User: The target is a PemK/MazF family toxin of a type II toxin-antitoxin system, from Azospirillum doebereinerae; the sequence may be only one domain. The binder is a nanobody, numbered sequentially along its chain.
Target sequence: MKRGDLVTIAQKGDYECKPRPAIVIQSDFFDAMDSVTVCLLTGERTEIATIRPALEPDEMNSLRERSWVQVDKIATIRRERVGKIFGRVSDTDMKRITASVAVFLGIA
Starting nanobody: QVQLVESGGGLVQPGGRLRLSCAASGFTDRINTMQWYRQSPGTERELVAAIGSSGVFKDYGDSVKGRFTISRDNAKTTVYLEMNSLKPEDTATYYCSAFTFDGDYWGRGTQVTVSS

This is the structural model for those sequences.
Amino acid sequence: MKRGDLVTIAQKGDYECKPRPAIVIQSDFFDAMDSVTVCLLTGERTEIATIRPALEPDEMNSLRERSWVQVDKIATIRRERVGKIFGRVSDTDMKRITASVAVFLGIA
Amino acid sequence: QVQLVESGGGLVQPGGRLRLSCAASGFTDRINTMQWYRQSPGTERELVAAIGSSGVFKDYGDSVKGRFTISRDNAKTTVYLEMNSLKPEDTATYYCSAFTFDGDYWGRGTQVTVSS
């Protein structure tokens, strides 16, 4: 897995779990850890979404429809809870996501 | 009526090559990503390769990078795995998989055996 990969994650506790799309945001330097840090994606538009970057479907990200990166829902999960790698965001989109995460965390 | 049909498996010598095919039919939703997985007895399934709907996104398992190539027929929902420089550790049942945002689908598998 690499930073900028789009993955599916399973939510624990429900035996009828839809896989949820997420983007890997941790540095590749930490790829050996048994956990991975991600931001969840949503297809729902929200009015507080000024900090949630939009991703338009393209050939690399393989998204079906416009999605928003929930930079306010950063999660660290066990690596084994990652399902499939289904796409990758562009460098341009990853820069936008990085900037939004930095603003949310108060470091930029 | 959704079907994934693998073909092209068989017995081959070390250093040999094979081409696997996976034909998808009966899908009503657009297939997002297609994958090849493999499983040897007593192990968990592992990702071999993945390809996005347009063929631009591709991903490979570390053990097969540089030796295997995934490709996709744009006119049909058929995915190929070109397997070169085959090793005994590549011996497994190879499964085709199709991912949609509504579900995950699997073929029945095709056996690849690399042995002298």
What does the site look like?

Model: MazF-type toxins are generally RNA-cutting enzymes. The site here combines strand residues (Thr8, Arg20, Pro21, Phe86, Gly87, Arg88) with loop residues (Lys18, Pro19, Glu59, Met60, Ser62, Leu63, Arg64, Lys84, Ile85). It offers greasy surface at Phe86 and Met60, positive charge at Lys84 and Arg64, and negative charge at Glu59. All structures and binding effects discussed here come from a prediction model; none is a laboratory measurement.

User: Start with CDR3. What about glutamine in place of Phe99?

Model: The binder's Phe99 packs against the target's Thr8 and Phe86. With the swap, the variant is much less likely to bind, by the model, and the starting design stays the running best. The model finds no reliable placement for the variant, so new contacts can't be read. Probably a polar chain is a poor substitute for an aromatic ring against Phe86.

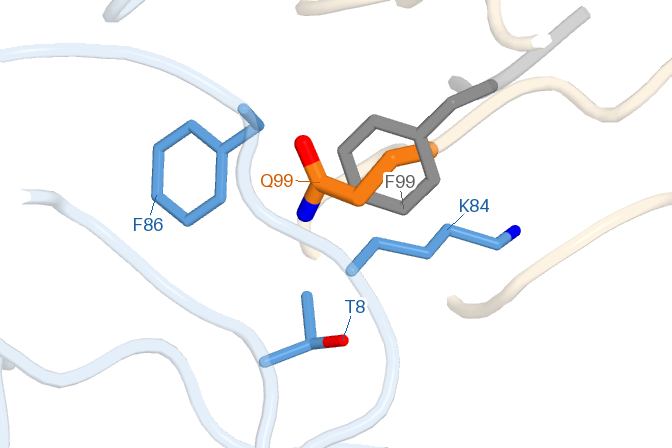
Glutamine in place of Phe99, with the old side chain gray, the new one orange and the target's Thr8, Lys84 and Phe86 blue. In every panel, a dashed line is a polar contact in that particular model; the description keeps to bonds found in a majority of the models.

User: And aspartate in place of Ser54, in CDR2?

Model: Ser54 sits against the target's Glu59. Predicted affinity decreases sharply, and the swap is dropped. No trustworthy pose emerges, but a likely reason is charge: aspartate brings a second negative group beside Glu59.

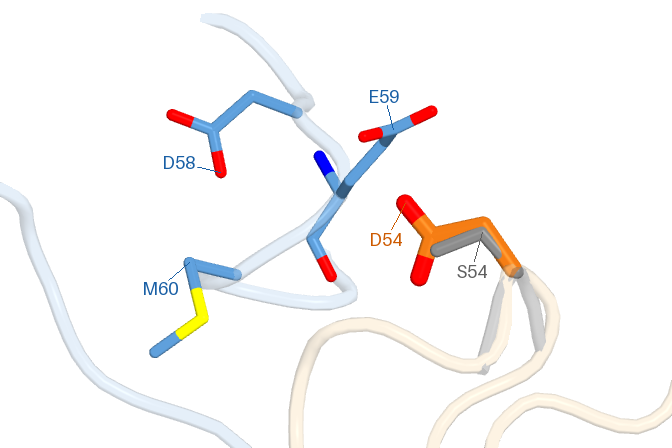
Aspartate in place of Ser54, laid onto the earlier design's pose, near the target's Asp58, Glu59 and Met60.

User: Nearby in CDR2, what about glutamate in place of Phe57?

Model: Phe57 covers the target's Met60, Phe86, Gly87 and Arg88. The modelled interface deteriorates badly, so the running best is unchanged. The variant's binding mode is left unresolved. Glutamate is neither greasy nor aromatic, which probably costs more than any attraction to Arg88 could return.

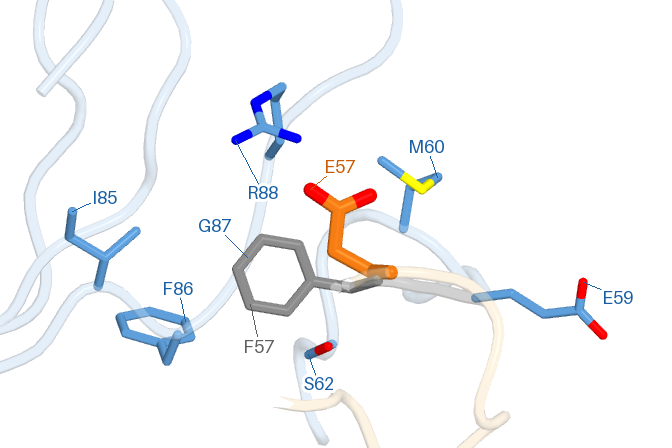
Glutamate in place of Phe57, laid onto the earlier design's pose, among target residues including Met60, Phe86 and Arg88.

User: Now three swaps together: tyrosine in place of Arg30, aspartate in place of Gln35, and glycine in place of Val56.

Model: In CDR1, Arg30 only grazes the target's Arg64, while Gln35 packs on Lys84 and hydrogen-bonds to it. In CDR2, Val56 packs on Glu59 and Met60.

The modelled interaction gets much stronger, and this variant becomes the running best. Tyr30 now hydrogen-bonds to the backbone of the target's Ser62 and Leu63 and packs on Leu63 and Arg64. Asp35 forms a salt bridge with Lys84, as opposite charges can. Gly56 hardly makes contact.

Elsewhere, the binder's Thr33 gains a hydrogen bond to Lys84, and Ser54 gains one to the backbone of Glu59. Phe57 gains a backbone-to-backbone bond with Glu59 but loses its packing on Arg88, and Ser97 loses its bond to Lys84. The trio can't show which swap deserves the credit.

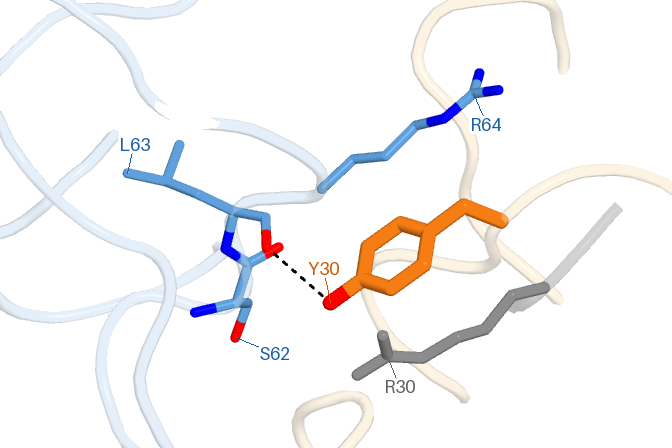
Tyrosine in place of Arg30, near the target's Ser62, Leu63 and Arg64.

User: From there, what does tyrosine in place of Asp59 do?

Model: The binder's Asp59, in CDR2, only brushes the target's Ile85. The variant is less likely to bind, by the model, and isn't kept. Yet Tyr59 does pack on Ile85, so the contacts don't explain the decline. Added contact isn't always added predicted affinity.

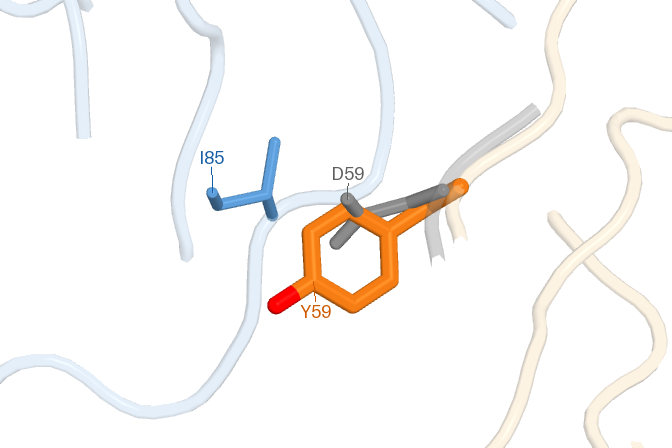
Tyrosine in place of Asp59, beside the target's Ile85.

User: Another trio: serine in place of Thr33, tyrosine in place of Phe57, and leucine in place of Phe99.

Model: Thr33 hydrogen-bonds to the target's Lys84 and packs on Phe86. Phe57 packs on Met60, Ile85, Phe86 and Gly87 and shares a backbone bond with Glu59. Phe99 packs on Thr8, Lys84 and Phe86.

Predicted affinity drops steeply, so the running best stands. With no dependable pose, the new contacts are unknown. All three swaps alter residues that touch Phe86, but the blame can't be divided among them.

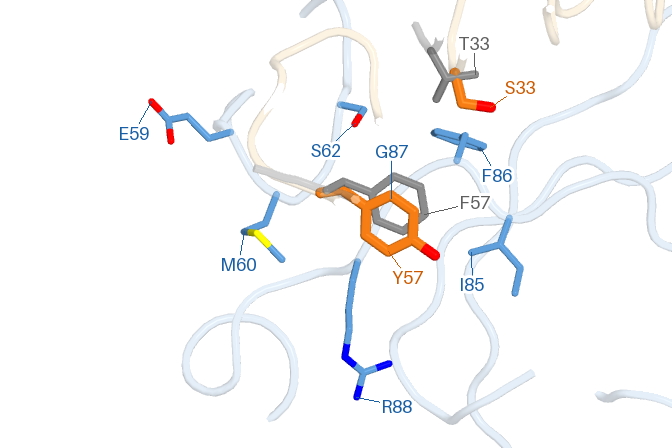
Tyrosine in place of Phe57 and serine in place of Thr33, near target residues including Met60, Ile85 and Phe86.

User: What about isoleucine in place of Gly56?

Model: Gly56 has almost no contact with the target's Glu59 and Met60. The modelled interface improves, and the variant is the new running best. Ile56 packs on both residues, and its greasy side chain probably suits Met60. That seems to outweigh two losses: Phe57's backbone bond with Glu59 and Phe99's packing on Phe86.

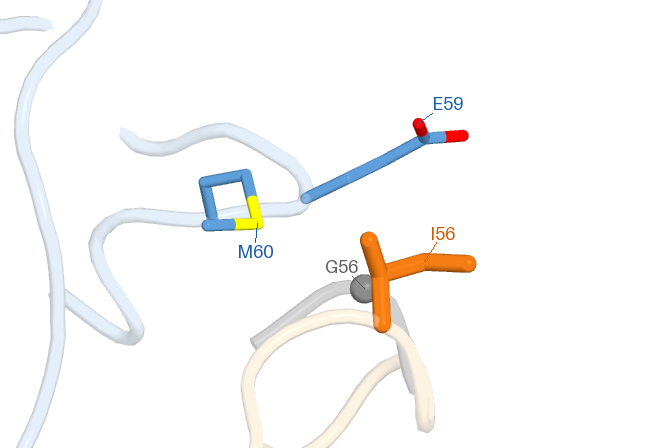
Isoleucine in place of Gly56, near the target's Glu59 and Met60.

User: Does position 30 need its tyrosine? Try arginine in place of Tyr30.

Model: Tyr30 hydrogen-bonds to the backbone of the target's Ser62 and Leu63 and packs on Ser62, Leu63 and Arg64. Without it, the modelled interaction gets weaker, and Tyr30 stays.

Arg30 hardly meets Arg64, perhaps because like charges repel. The binder's Asp29 backbone and Ser53 do gain hydrogen bonds to Arg64, and Phe99 packs on Phe86 again, but Phe101 loses Thr8 and Pro19. This swap is made alone, so it supports a real contribution from Tyr30 within the earlier trio.

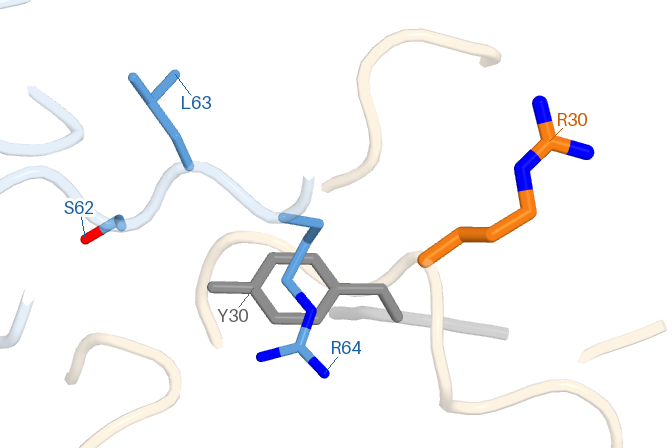
Arginine in place of Tyr30, near the target's Ser62, Leu63 and Arg64.

User: Back to position 57, with glutamine in place of Phe57.

Model: Phe57 still packs on the target's Met60, Ile85, Phe86 and Gly87. The variant is far less likely to bind, by the model, and is set aside. Its pose is too uncertain to interpret. Glutamine has no charge, so charge alone can't account for the trouble at this position; the missing aromatic surface is a likelier cause.

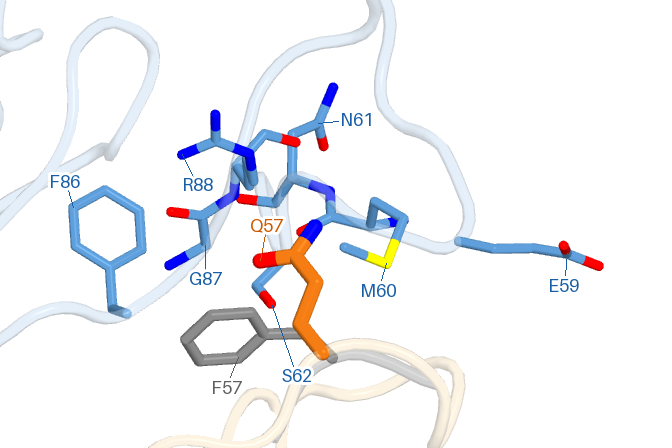
Glutamine in place of Phe57, laid onto the earlier design's pose, near target residues including Met60, Phe86 and Arg88.

User: In CDR1, how about lysine in place of Asn32?

Model: Asn32's side chain hydrogen-bonds to the backbone of the target's Ser62. The modelled interface deteriorates severely, so Asn32 remains. No new contact can be trusted. Lysine is longer and positively charged, probably a poor replacement for a compact, neutral side chain here.

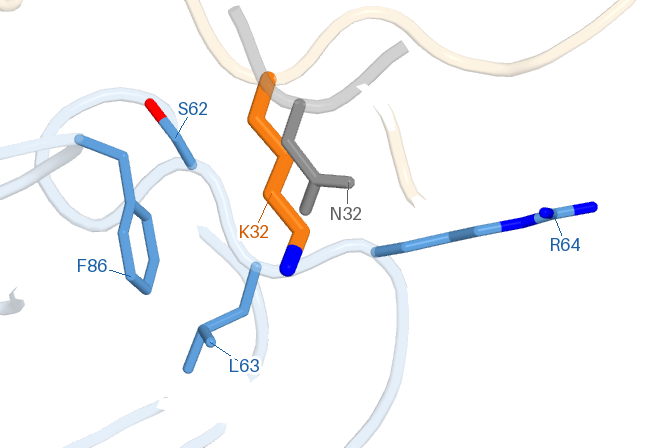
Lysine in place of Asn32, near the target's Ser62, Leu63, Arg64 and Phe86.

User: Next, proline in place of Tyr30, leucine in place of Phe57, and threonine in place of Asp102.

Model: Tyr30 bonds to the backbone of the target's Ser62 and Leu63 and packs alongside Arg64. Phe57 covers Met60, Ile85, Phe86 and Gly87. Asp102, in CDR3, only skims Arg64.

Predicted affinity decreases greatly, and none of the three is carried forward. The model can't place the variant with confidence. Proline's side chain can't make tyrosine's hydrogen bonds, and leucine lacks an aromatic ring, but the separate effects remain unknown.

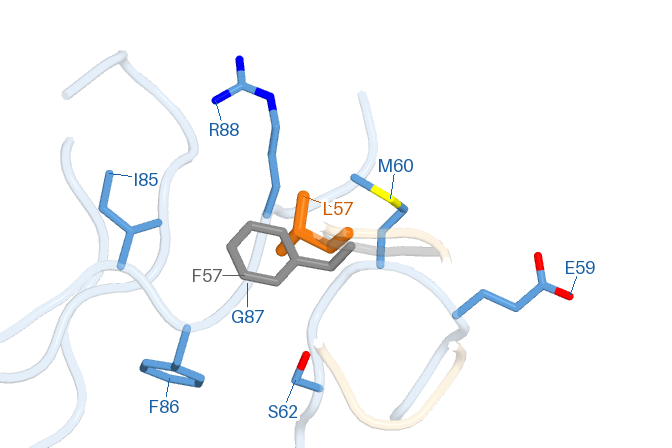
Leucine in place of Phe57, laid onto the earlier design's pose, near target residues including Met60, Ile85 and Phe86.

User: What if leucine goes in place of Phe101?

Model: Phe101, in CDR3, packs on the target's Thr8, Pro19, Pro21 and Phe86. The modelled interaction becomes much weaker, and Phe101 is retained. Where the variant would sit is unclear. Leucine is greasy too, so the loss probably reflects phenylalanine's larger, aromatic surface.

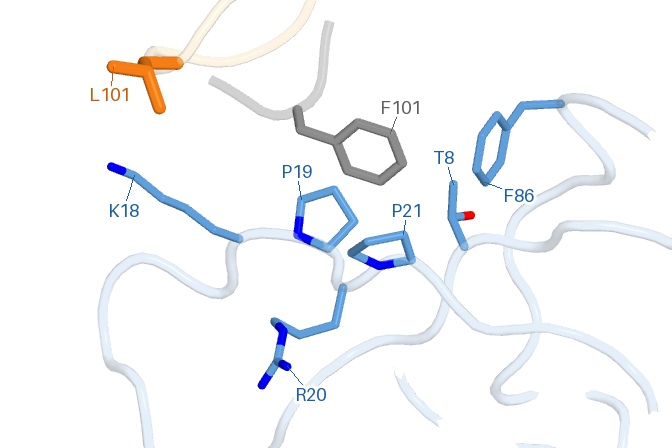
Leucine in place of Phe101, laid onto the earlier design's pose, near target residues including Thr8, Pro19, Pro21 and Phe86.

User: Would a greasy residue work at 57, say isoleucine in place of Phe57?

Model: The residue being replaced packs on the target's Met60, Ile85, Phe86 and Gly87. By the model, the variant is much less likely to bind, leaving the running best as it was. Again there is no firm pose to examine. Since isoleucine is greasy, greasiness alone seems insufficient; the aromatic ring appears to matter.

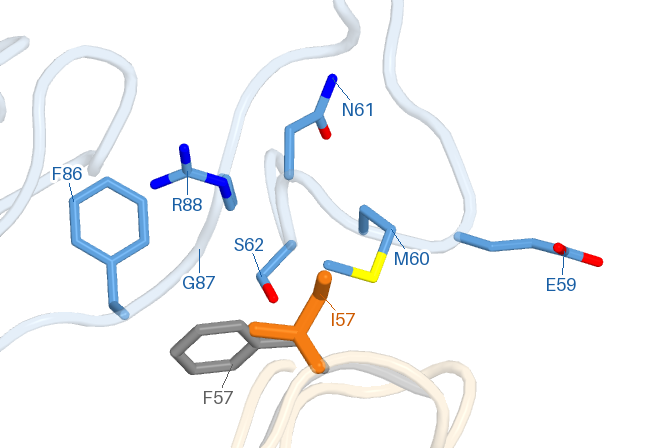
Isoleucine in place of Phe57, laid onto the earlier design's pose, near target residues including Met60, Phe86 and Gly87.

User: And serine in place of Phe99?

Model: Phe99 now packs on the target's Thr8 and Pro19. The modelled interface worsens dramatically, and the swap is rejected.

This time there are contacts to read. Ser99 packs on Lys84 and hydrogen-bonds to it, Tyr37 packs there too, and Asp104 forms a salt bridge with it. Meanwhile, Thr33 loses its bond to Lys84, and Phe101 loses Pro19. The polar gains around Lys84 probably don't repay the lost greasy surface.

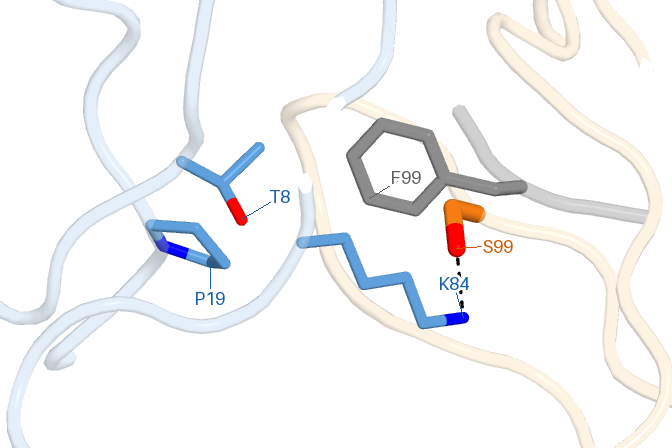
Serine in place of Phe99, near the target's Thr8, Pro19 and Lys84.

User: Try threonine in place of Asn32, isoleucine in place of Ser53, and tryptophan in place of Phe57.

Model: Asn32 bonds to the backbone of the target's Ser62, which Ser53 barely reaches. Phe57 packs on Met60, Ile85, Phe86 and Gly87.

Predicted affinity falls heavily, and the running best holds. The variant has no settled pose. Tryptophan is aromatic but bulkier than phenylalanine, so size may matter; with three swaps together, that stays a guess.

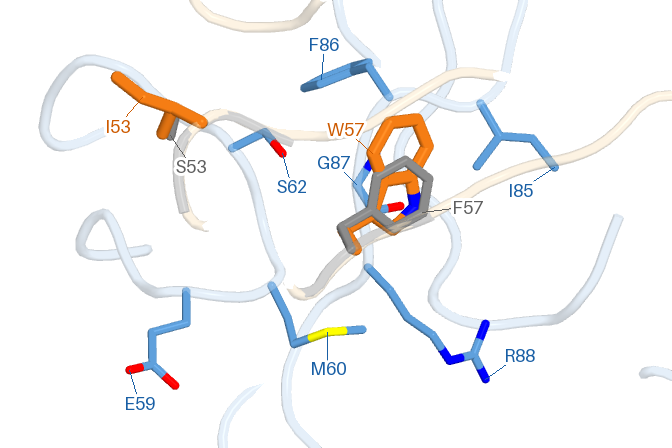
Tryptophan in place of Phe57 and isoleucine in place of Ser53, laid onto the earlier design's pose, near target residues including Met60, Ser62 and Phe86.

User: What about asparagine in place of Gly52, in CDR2?

Model: Gly52 is only marginally in contact with the target's Ser62. The modelled interaction gets stronger, making this the new running best. Asn52's side chain hydrogen-bonds to the backbone of Glu59 and to Ser62. A polar side chain where glycine had none is the likely gain.

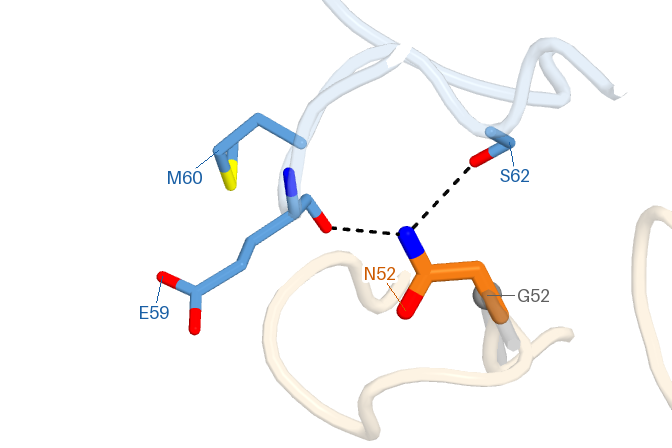
Asparagine in place of Gly52, near the target's Glu59, Met60 and Ser62.

User: Then tyrosine in place of Asn52, isoleucine in place of Ser54, and valine in place of Phe101?

Model: Asn52 bonds to Ser62 and the backbone of Glu59 on the target. Ser54 also bonds to Glu59's backbone and packs on that residue. Phe101 packs on Thr8, Pro19, Pro21 and Phe86.

The variant is far less likely to bind, by the model, so all three original residues stay. Its pose can't be relied on. Valine offers less surface than phenylalanine, and isoleucine can't hydrogen-bond through its side chain, but the shares of blame can't be separated.

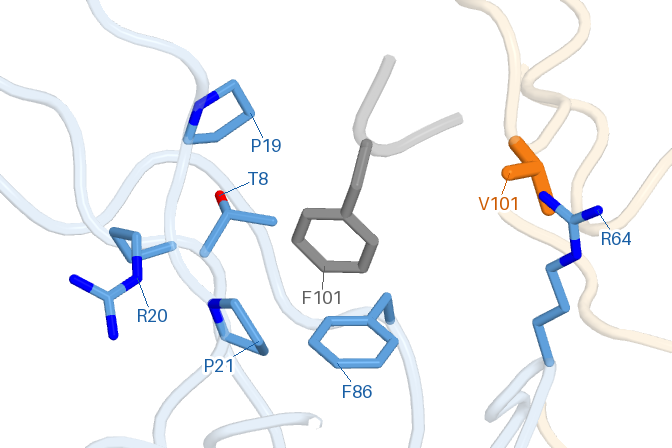
Valine in place of Phe101, laid onto the earlier design's pose, near target residues including Thr8, Pro19, Pro21 and Phe86.

User: So which design is best overall?

Model: The one with asparagine at 52. Relative to the start, it carries Tyr30, Asp35, Asn52 and Ile56, and its predicted affinity is much higher.
Best design: QVQLVESGGGLVQPGGRLRLSCAASGFTDYINTMDWYRQSPGTERELVAAINSSGIFKDYGDSVKGRFTISRDNAKTTVYLEMNSLKPEDTATYYCSAFTFDGDYWGRGTQVTVSS

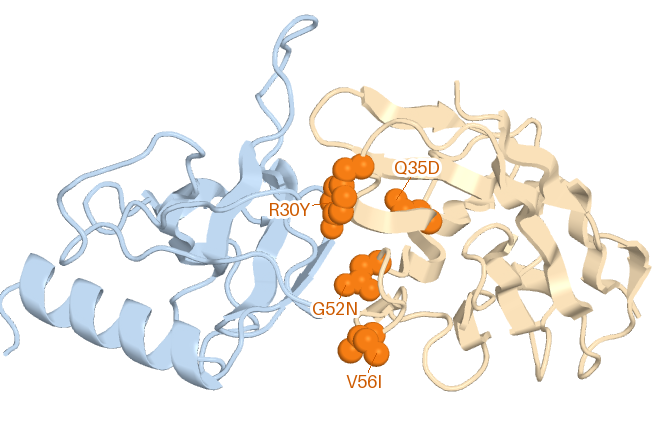
The whole final complex, with the target pale blue, the binder pale orange and the side chains that differ from the start shown as orange spheres.

User: What does this target want from a binder?

Model: The predictions favor phenylalanine at 57, 99 and 101, covering the greasy surface around the target's Met60, Ile85, Phe86, Thr8 and the prolines. At 57, glutamate, glutamine and isoleucine each fail alone; tyrosine, leucine and tryptophan fail only in company, so their own effects are uncertain. At 99, avoid glutamine and serine; at 101, avoid leucine.

Around Ser62 and Glu59, they favor side chains that can hydrogen-bond: Tyr30, Asn32, Asn52 and Ser54. Arginine at 30, lysine at 32 and aspartate at 54 each do worse alone. Isoleucine at 56 beats glycine by packing on Met60, though it is never compared directly with the original valine.

For the target's positive charges, Asp35 pairs with Lys84, and Asp102 pairs with Lys18 in the final model. Both are sensible matches, but neither position is tested alone. Thr33 also bonds to Lys84, and its only swap comes in a trio.

Finally, leave Asp59 alone: tyrosine there adds contact yet lowers predicted affinity. Contacts are clues, not a score, and whether any of these designs really binds remains unknown.